# Side-chain substitutions in a minibinder against a MarR family regulator

Target, a bacterial transcriptional regulator of the MarR family: MPKDDDILLDLNQFFPYQLSILAQQVTEFIAKIYEKHGLTRTDWRVLAAVGFHGEISARDICKFTRLEKMPVSRAIAKLIRAGLLLQHPGSLDRRTNVLNLTSEGAKVHQHIIPLVKAQEERLLEGLSTQEREQLKALTVKLGQQLEVATK

Starting binder, 64 residues: MMTDKERRLLEILKQMKEHYESYKKIFAHFEKRGGDEDDIEDNFEIFMIIMKDSFEEILQILEE

Backbone model:
């Protein structure tokens, strides 16, 4: 039947579905590292965002991580109660409060970073250097096309 | 002499007091300088979650 490909959608051949499944598999593969430290995916992404930026508002954490406000607020509250984050007025705009790592938060973050980087290497181990560069470039290109296209 | 349960409750209450005092300073800063309404709401929400989780932990310890 020559029209089966035109009418039926095989999810296993549909690139958006393939990408979604791969992203879930990658997420679960990396998650094994921070879950050993009692962190959910959201907890780790918040902690990592603060560690990367040095200081960042809750609103900008949502933008950076592409997470919804309430899950981020819950993670921030949890991390503050655990003594890993603190709040203070921003260095660049004192009207905005920002999050920073505490000394204990920095220790946890610095301990986990090499472990997640080693897991990333295991993920990419089967790809050549050229393949890794191409994959990164294509991922960025597609992401940029989507940002321009959303109007 | 304090029991283990009493010590755990005291630790939570001290932390709650510290978070309350920290929030008061943040709010006073917003009142003096003016602040972004969204930022004010975000900080209040986080504070309320911290208090809620602390109360829940206190109740859990008392029910042991």
């Amino acid at each position: 039947m020559p029209k089966d490909d035109d009418i039926l959608l095989d999810l296993n051949q549909f690139f958006p579905y393939q990408l979604s499944i791969l992203a879930q598999q990658v997420t679960e593969f990396i998650a094994k590292i921070y879950e050993k430290h009692g962190l959910t995916r959201t907890d780790w992404r918040v902690l990592a965002a603060v560690g990367f930026h040095g200081e960042i508002s809750a609103r900008d954490i949502c933008k950076f991580t592409r997470l919804e406000k309430m899950p981020v607020s819950r993670a921030i509250a949890k991390l503050i109660r655990a003594g890993l984050l603190l709040q203070h007025p921003g260095s660049l705009d004192r009207r905005t409060n920002v999050l920073n790592l505490t000394s204990e938060g920095a220790k946890v973050h610095q301990h986990i970073i090499p472990l997640v980087k080693a897991q990333e290497e295991r993920l990419l181990e089967g790809l050549s250097t050229q393949e890794r560069e191409q994959l990164k470039a294509l991922t960025v290109k597609l992401g940029q096309q989507l940002e321009v296209a959303t109007k | 002499m304090m029991t283990d349960k009493e010590r755990r409750l005291l630790e939570i209450l001290k932390q709650m007091k510290e978070h309350y005092e920290s929030y008061k300073k943040i709010f006073a800063h917003f009142e003096k300088r003016g602040g972004d309404e969204d930022d004010i709401e975000d900080n209040f929400e986080i504070f309320m979650i911290i208090m809620k989780d602390s109360f829940e932990e206190i109740l859990q310890i008392l029910e042991e």

The site comprised a helical surface of the target, including Arg59, Lys69, Ser73, Ala77, Ile80 and Arg81, and neighbouring strands and a loop carrying Gln87, Pro89, Arg94 and Asn97. The binder's second helix lay along the helical surface, while its first faced the strands and loop. All structures and outcomes here are unverified model predictions, not measurements.

## Step 1: Glu41→Tyr + Glu57→Val

This pair scored far below the starting design. In the binder's second helix, Glu41 had made no steady target contact, while Glu57 formed a salt bridge with target Arg81. Valine cannot pair with a charge, but the variant could not be placed reliably on the target, and the two effects could not be separated. The start remained the current lead.

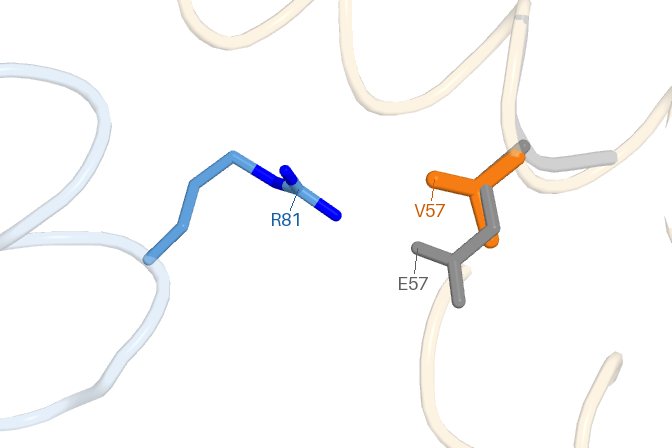
Glu57→Val beside target Arg81, with the old side chain in gray, the new one in orange and target residues in blue. Dashes in these pictures mark polar contacts in a single prediction; only those that persist from model to model count as bonds in the text.

## Step 2: Ile49→Thr

Predicted affinity decreased sharply with Ile49→Thr. From the second helix, the isoleucine had rested against target Ser73, Arg74 and Ala77. The variant had no dependable binding geometry, plausibly because the smaller, more polar threonine covered that patch poorly.

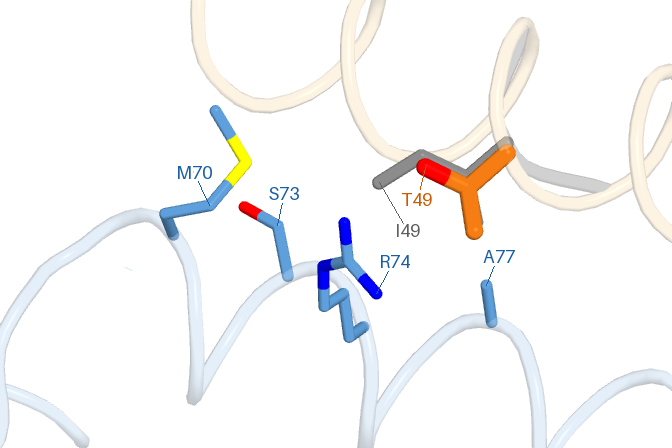
Ile49→Thr with target Met70, Ser73, Arg74 and Ala77.

## Step 3: Asp42→Gln + Glu57→Asn

These substitutions left the ranking essentially unchanged and were not kept. Binder Asp42 had formed a salt bridge with target Lys69; glutamine instead lay against Ala58 and Lys69 and hydrogen-bonded to Ser73, which binder Glu45 released. Asn57 only grazed target Arg81, while binder Tyr23 gained a hydrogen bond to Gln87. New contacts may have offset the lost charge pairs.

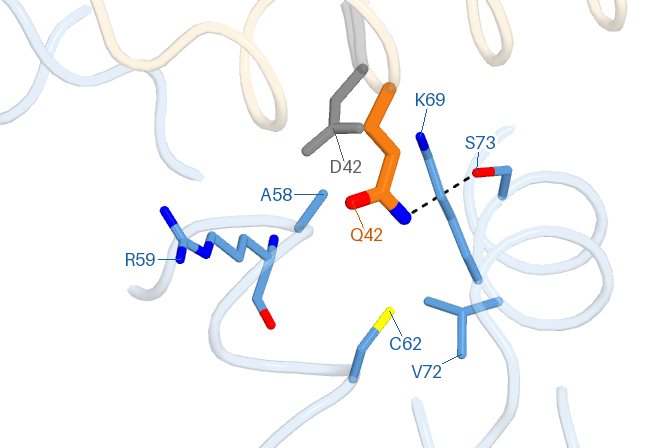
Asp42→Gln among target residues including Ala58, Lys69 and Ser73.

## Step 4: Asp53→Asn + Ser54→His

Together, these were predicted to destabilize the complex severely. Both second-helix residues had met target Arg81, Asp53 by packing and Ser54 through a hydrogen bond. A bulky histidine might have crowded the arginine, but without a trustworthy model of the complex, neither substitution could be singled out.

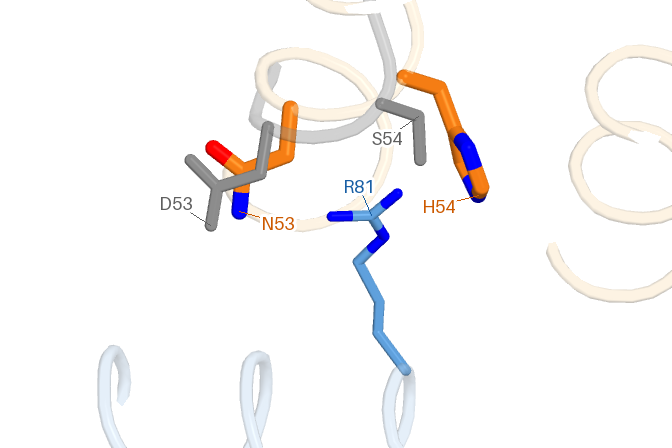
Asp53→Asn + Ser54→His beside target Arg81.

## Step 5: Arg33→Lys

Arg33→Lys scored level with the current lead, which stayed in place. The first-helix arginine had sat close to target Arg94, positive against positive. Lysine kept the charge but only brushed Arg94 and Arg95, and binder His29 stopped packing on Arg94. Any relief from repulsion was apparently small or cancelled out.

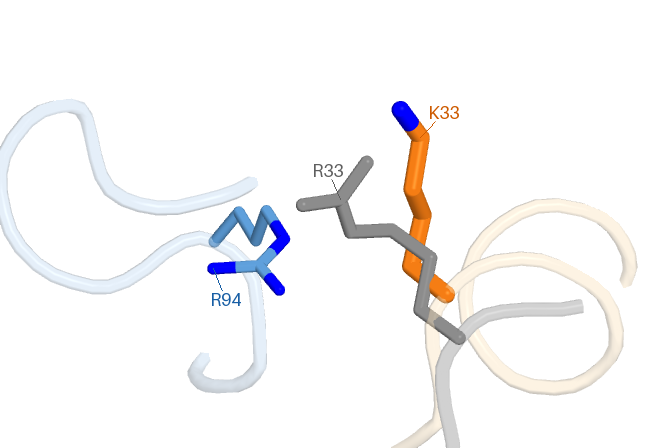
Arg33→Lys near target Arg94.

## Step 6: Gly34→Trp

The design ranked worse with Gly34→Trp. This glycine, in the loop between the binder's helices, had made only glancing contact with target Arg95, and the variant's placement was uncertain. Glycine allows backbone angles that other residues resist, so tryptophan may have strained the turn.

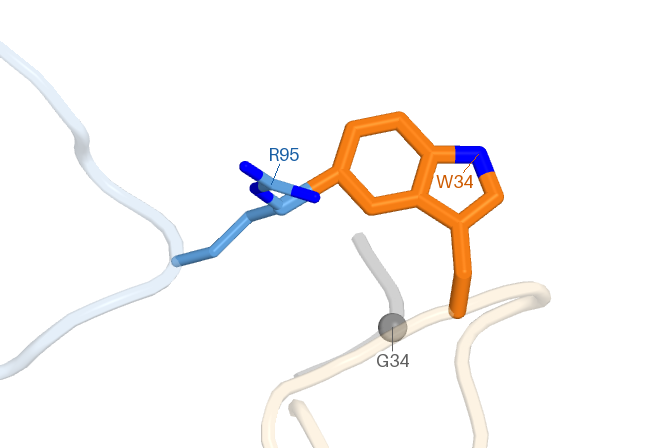
Gly34→Trp near target Arg95.

## Step 7: Phe30→Asn

With Phe30→Asn, predicted affinity increased, and the variant became the current lead. Both side chains only skimmed target Arg95 and Asn97 from the first helix, but binder Asp39 gained a hydrogen bond to Asn97. The benefit may have been indirect, with a smaller, polar residue letting its neighbours settle against the target.

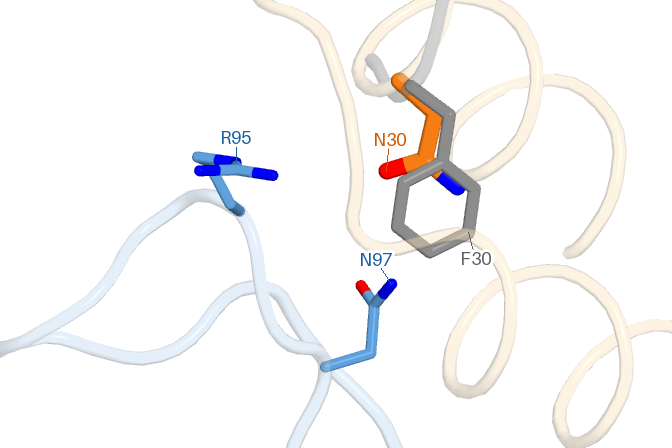
Phe30→Asn with target Arg95 and Asn97.

## Step 8: His29→Asn + Asn43→Ser

This combination scored far above the current lead and replaced it. Asn29 preserved the histidine's packing on target Pro89 and its hydrogen bond to the Arg94 backbone, though not its packing on Arg94. On the second helix, Asn43 had hydrogen-bonded to target Gln87 and leaned on Asn97; serine hydrogen-bonded to both.

Nearby, binder Ile26 gained contact with target His88, while binder Asp39 left Thr96 and exchanged its newly gained Asn97 hydrogen bond for one through its own backbone. Shorter polar side chains probably fitted these strands more closely, although the credit belonged to the pair.

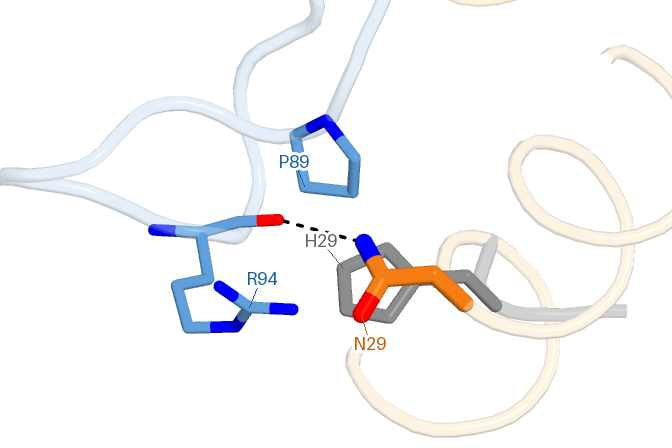
His29→Asn with target Pro89 and Arg94.

## Step 9: Asp39→Ala

A large decrease in predicted affinity followed Asp39→Ala. In the current lead, this second-helix aspartate formed a salt bridge with target Arg59. Alanine kept the backbone hydrogen bond to target Asn97 but lost the charge pair, the likeliest cause. Binder His19 also left target Ile80, and a new hydrogen bond from binder Asn30 to the Arg95 backbone did not compensate.

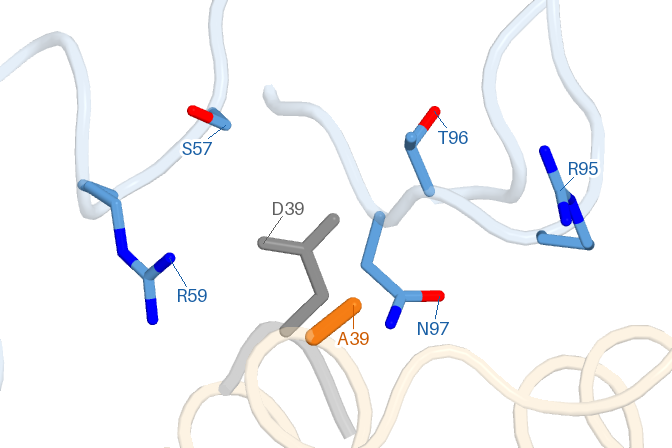
Asp39→Ala with target residues including Arg59, Thr96 and Asn97.

## Step 10: Asp53→Leu

Asp53→Leu ranked about the same and was not adopted. Leucine packed against target Arg81 as aspartate had, suggesting that the negative charge was dispensable here. Arginine's long aliphatic stem can accommodate a nonpolar neighbour.

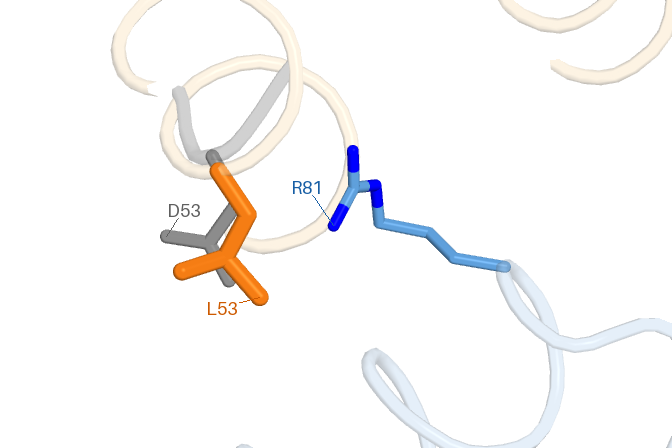
Asp53→Leu beside target Arg81.

## Step 11: Asp53→Pro

Proline at the same position scored below the current lead. It still touched target Arg81, and the backbone of binder Ile50 gained a hydrogen bond to that residue, but binder Glu57 lost its Arg81 salt bridge and His19 left target Ile80. Since leucine was tolerated, helix distortion by proline was a likelier explanation than loss of charge.

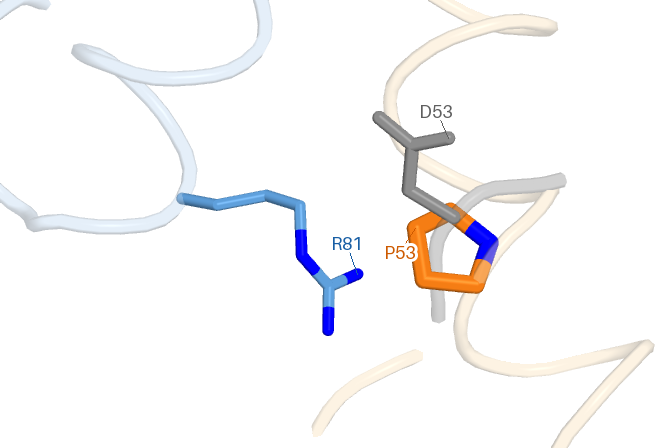
Asp53→Pro beside target Arg81.

## Step 12: Ile26→Arg + Arg33→Gln

Predicted affinity hardly moved with this first-helix pair, so the current lead stood. Ile26 had packed on target Gln87 and His88; arginine did too, also reaching Pro89 and hydrogen-bonding to Gln87 and Asn97. Gln33 removed the like-charge pairing with target Arg94 and lay against Arg95. However, binder Asn29 left Pro89 and the Asp39 backbone lost its bond to Asn97, so gains and losses may have balanced.

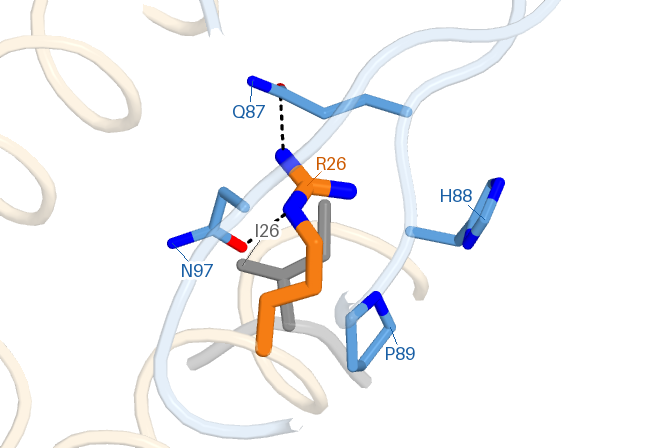
Ile26→Arg with target Gln87, His88, Pro89 and Asn97.

## Step 13: Asp36→Glu

Asp36→Glu ranked far worse. From the binder's loop, aspartate had formed a salt bridge with target Arg59, whereas glutamate made no lasting target contact. The Asp39 backbone also lost its bond to target Asn97. With the charge unchanged, the extra methylene presumably put the carboxylate out of position.

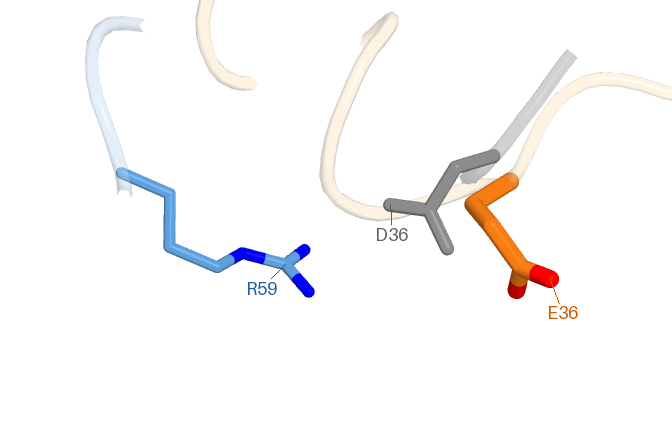
Asp36→Glu near target Arg59.

## Step 14: Gly35→Trp

The model predicted strong destabilization of the complex for Gly35→Trp. This loop glycine had just grazed target Arg95, and tryptophan found no steady contact. Hydrogen bonds from binder Asp39 to target Asn97 and from binder Ser43 to Gln87 disappeared, suggesting that an altered turn shifted the neighbouring interface.

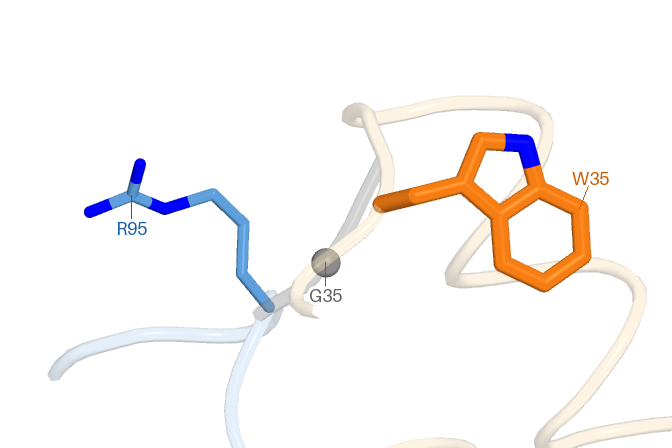
Gly35→Trp near target Arg95.

## Step 15: Asn29→Phe

Asn29→Phe fell far below the current lead in score. Phenylalanine still packed on target Pro89 but could not hydrogen-bond to the Arg94 backbone, as both histidine and asparagine had. The same Asp39 and Ser43 bonds vanished as in step 14. A polar group here probably helped anchor the first helix.

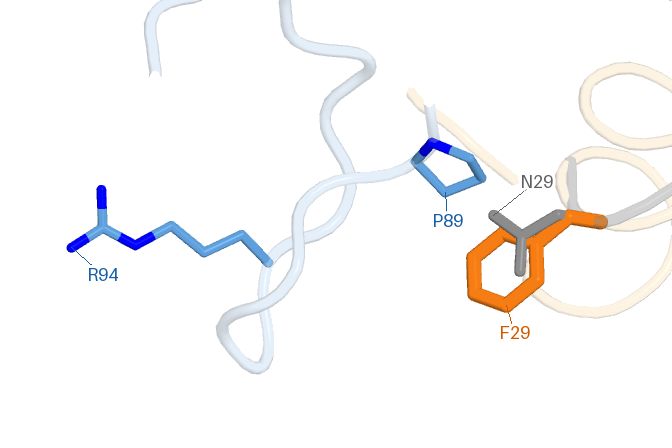
Asn29→Phe with target Pro89 and Arg94.

## Step 16: Glu31→Leu

Glu31→Leu was predicted to stabilize the complex and was carried forward as the current lead. Neither residue at this first-helix position made steady contact with the target, so the contacts did not explain the gain. An effect on the binder's own fold was possible.

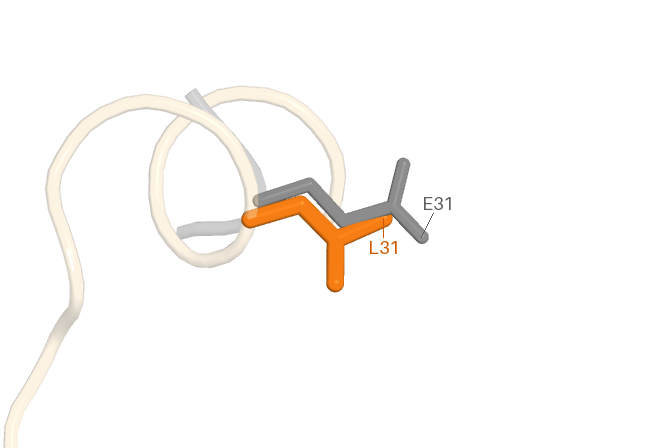
Glu31→Leu, with no target residue close enough to be drawn.

## Step 17: Ile49→Ala

Predicted affinity decreased with Ile49→Ala, and the current lead was retained. Where isoleucine had covered target Ser73, Arg74 and Ala77, alanine scarcely reached Ala77. Binder Glu45 also lost its hydrogen bond to Ser73, and Ile46 its packing on Ala77. Like threonine in step 2, alanine apparently offered too little nonpolar surface.

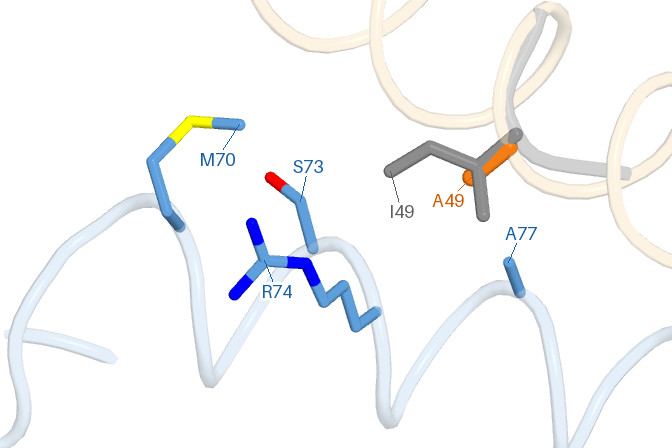
Ile49→Ala with target Met70, Ser73, Arg74 and Ala77.

## The best design and what the target wants

The best design combined His29→Asn + Phe30→Asn + Glu31→Leu + Asn43→Ser. It ranked far better than the start, with a confidently predicted interface.

Final sequence: MMTDKERRLLEILKQMKEHYESYKKIFANNLKRGGDEDDIEDSFEIFMIIMKDSFEEILQILEE

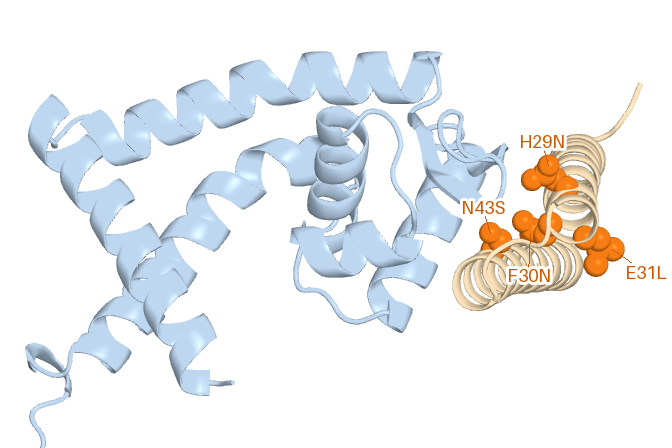
The whole final complex, with the target in pale blue, the binder in pale orange and side chains that differ from the start as orange spheres.

Along the second helix, the predictions favored a nonpolar strip of Ile46, Ile49 and Ile50 around target Ala77. Only position 49 was varied, and both smaller replacements ranked worse. Near target Arg59 they favored acidic residues, specifically aspartate at binder position 36 and retention of Asp39. Binder Asp42 and Glu45 paired with target Lys69, and Ser54 and Glu57 met Arg81, although the charges at 42 and 57 could be replaced together at no evident cost.

Against the target's strands and loop, the predictions favored compact polar side chains: binder Asn29 bonding to the Arg94 backbone, Asn30 beside Asn97, and Ser43 linking Gln87 and Asn97. Leucine was preferred at 31, away from the interface, while positions 26, 33 and 53 allowed some variation. The predictions argued against tryptophan in place of the loop glycines, proline at 53, phenylalanine at 29, and either lengthening Asp36 or stripping the charge from Asp39.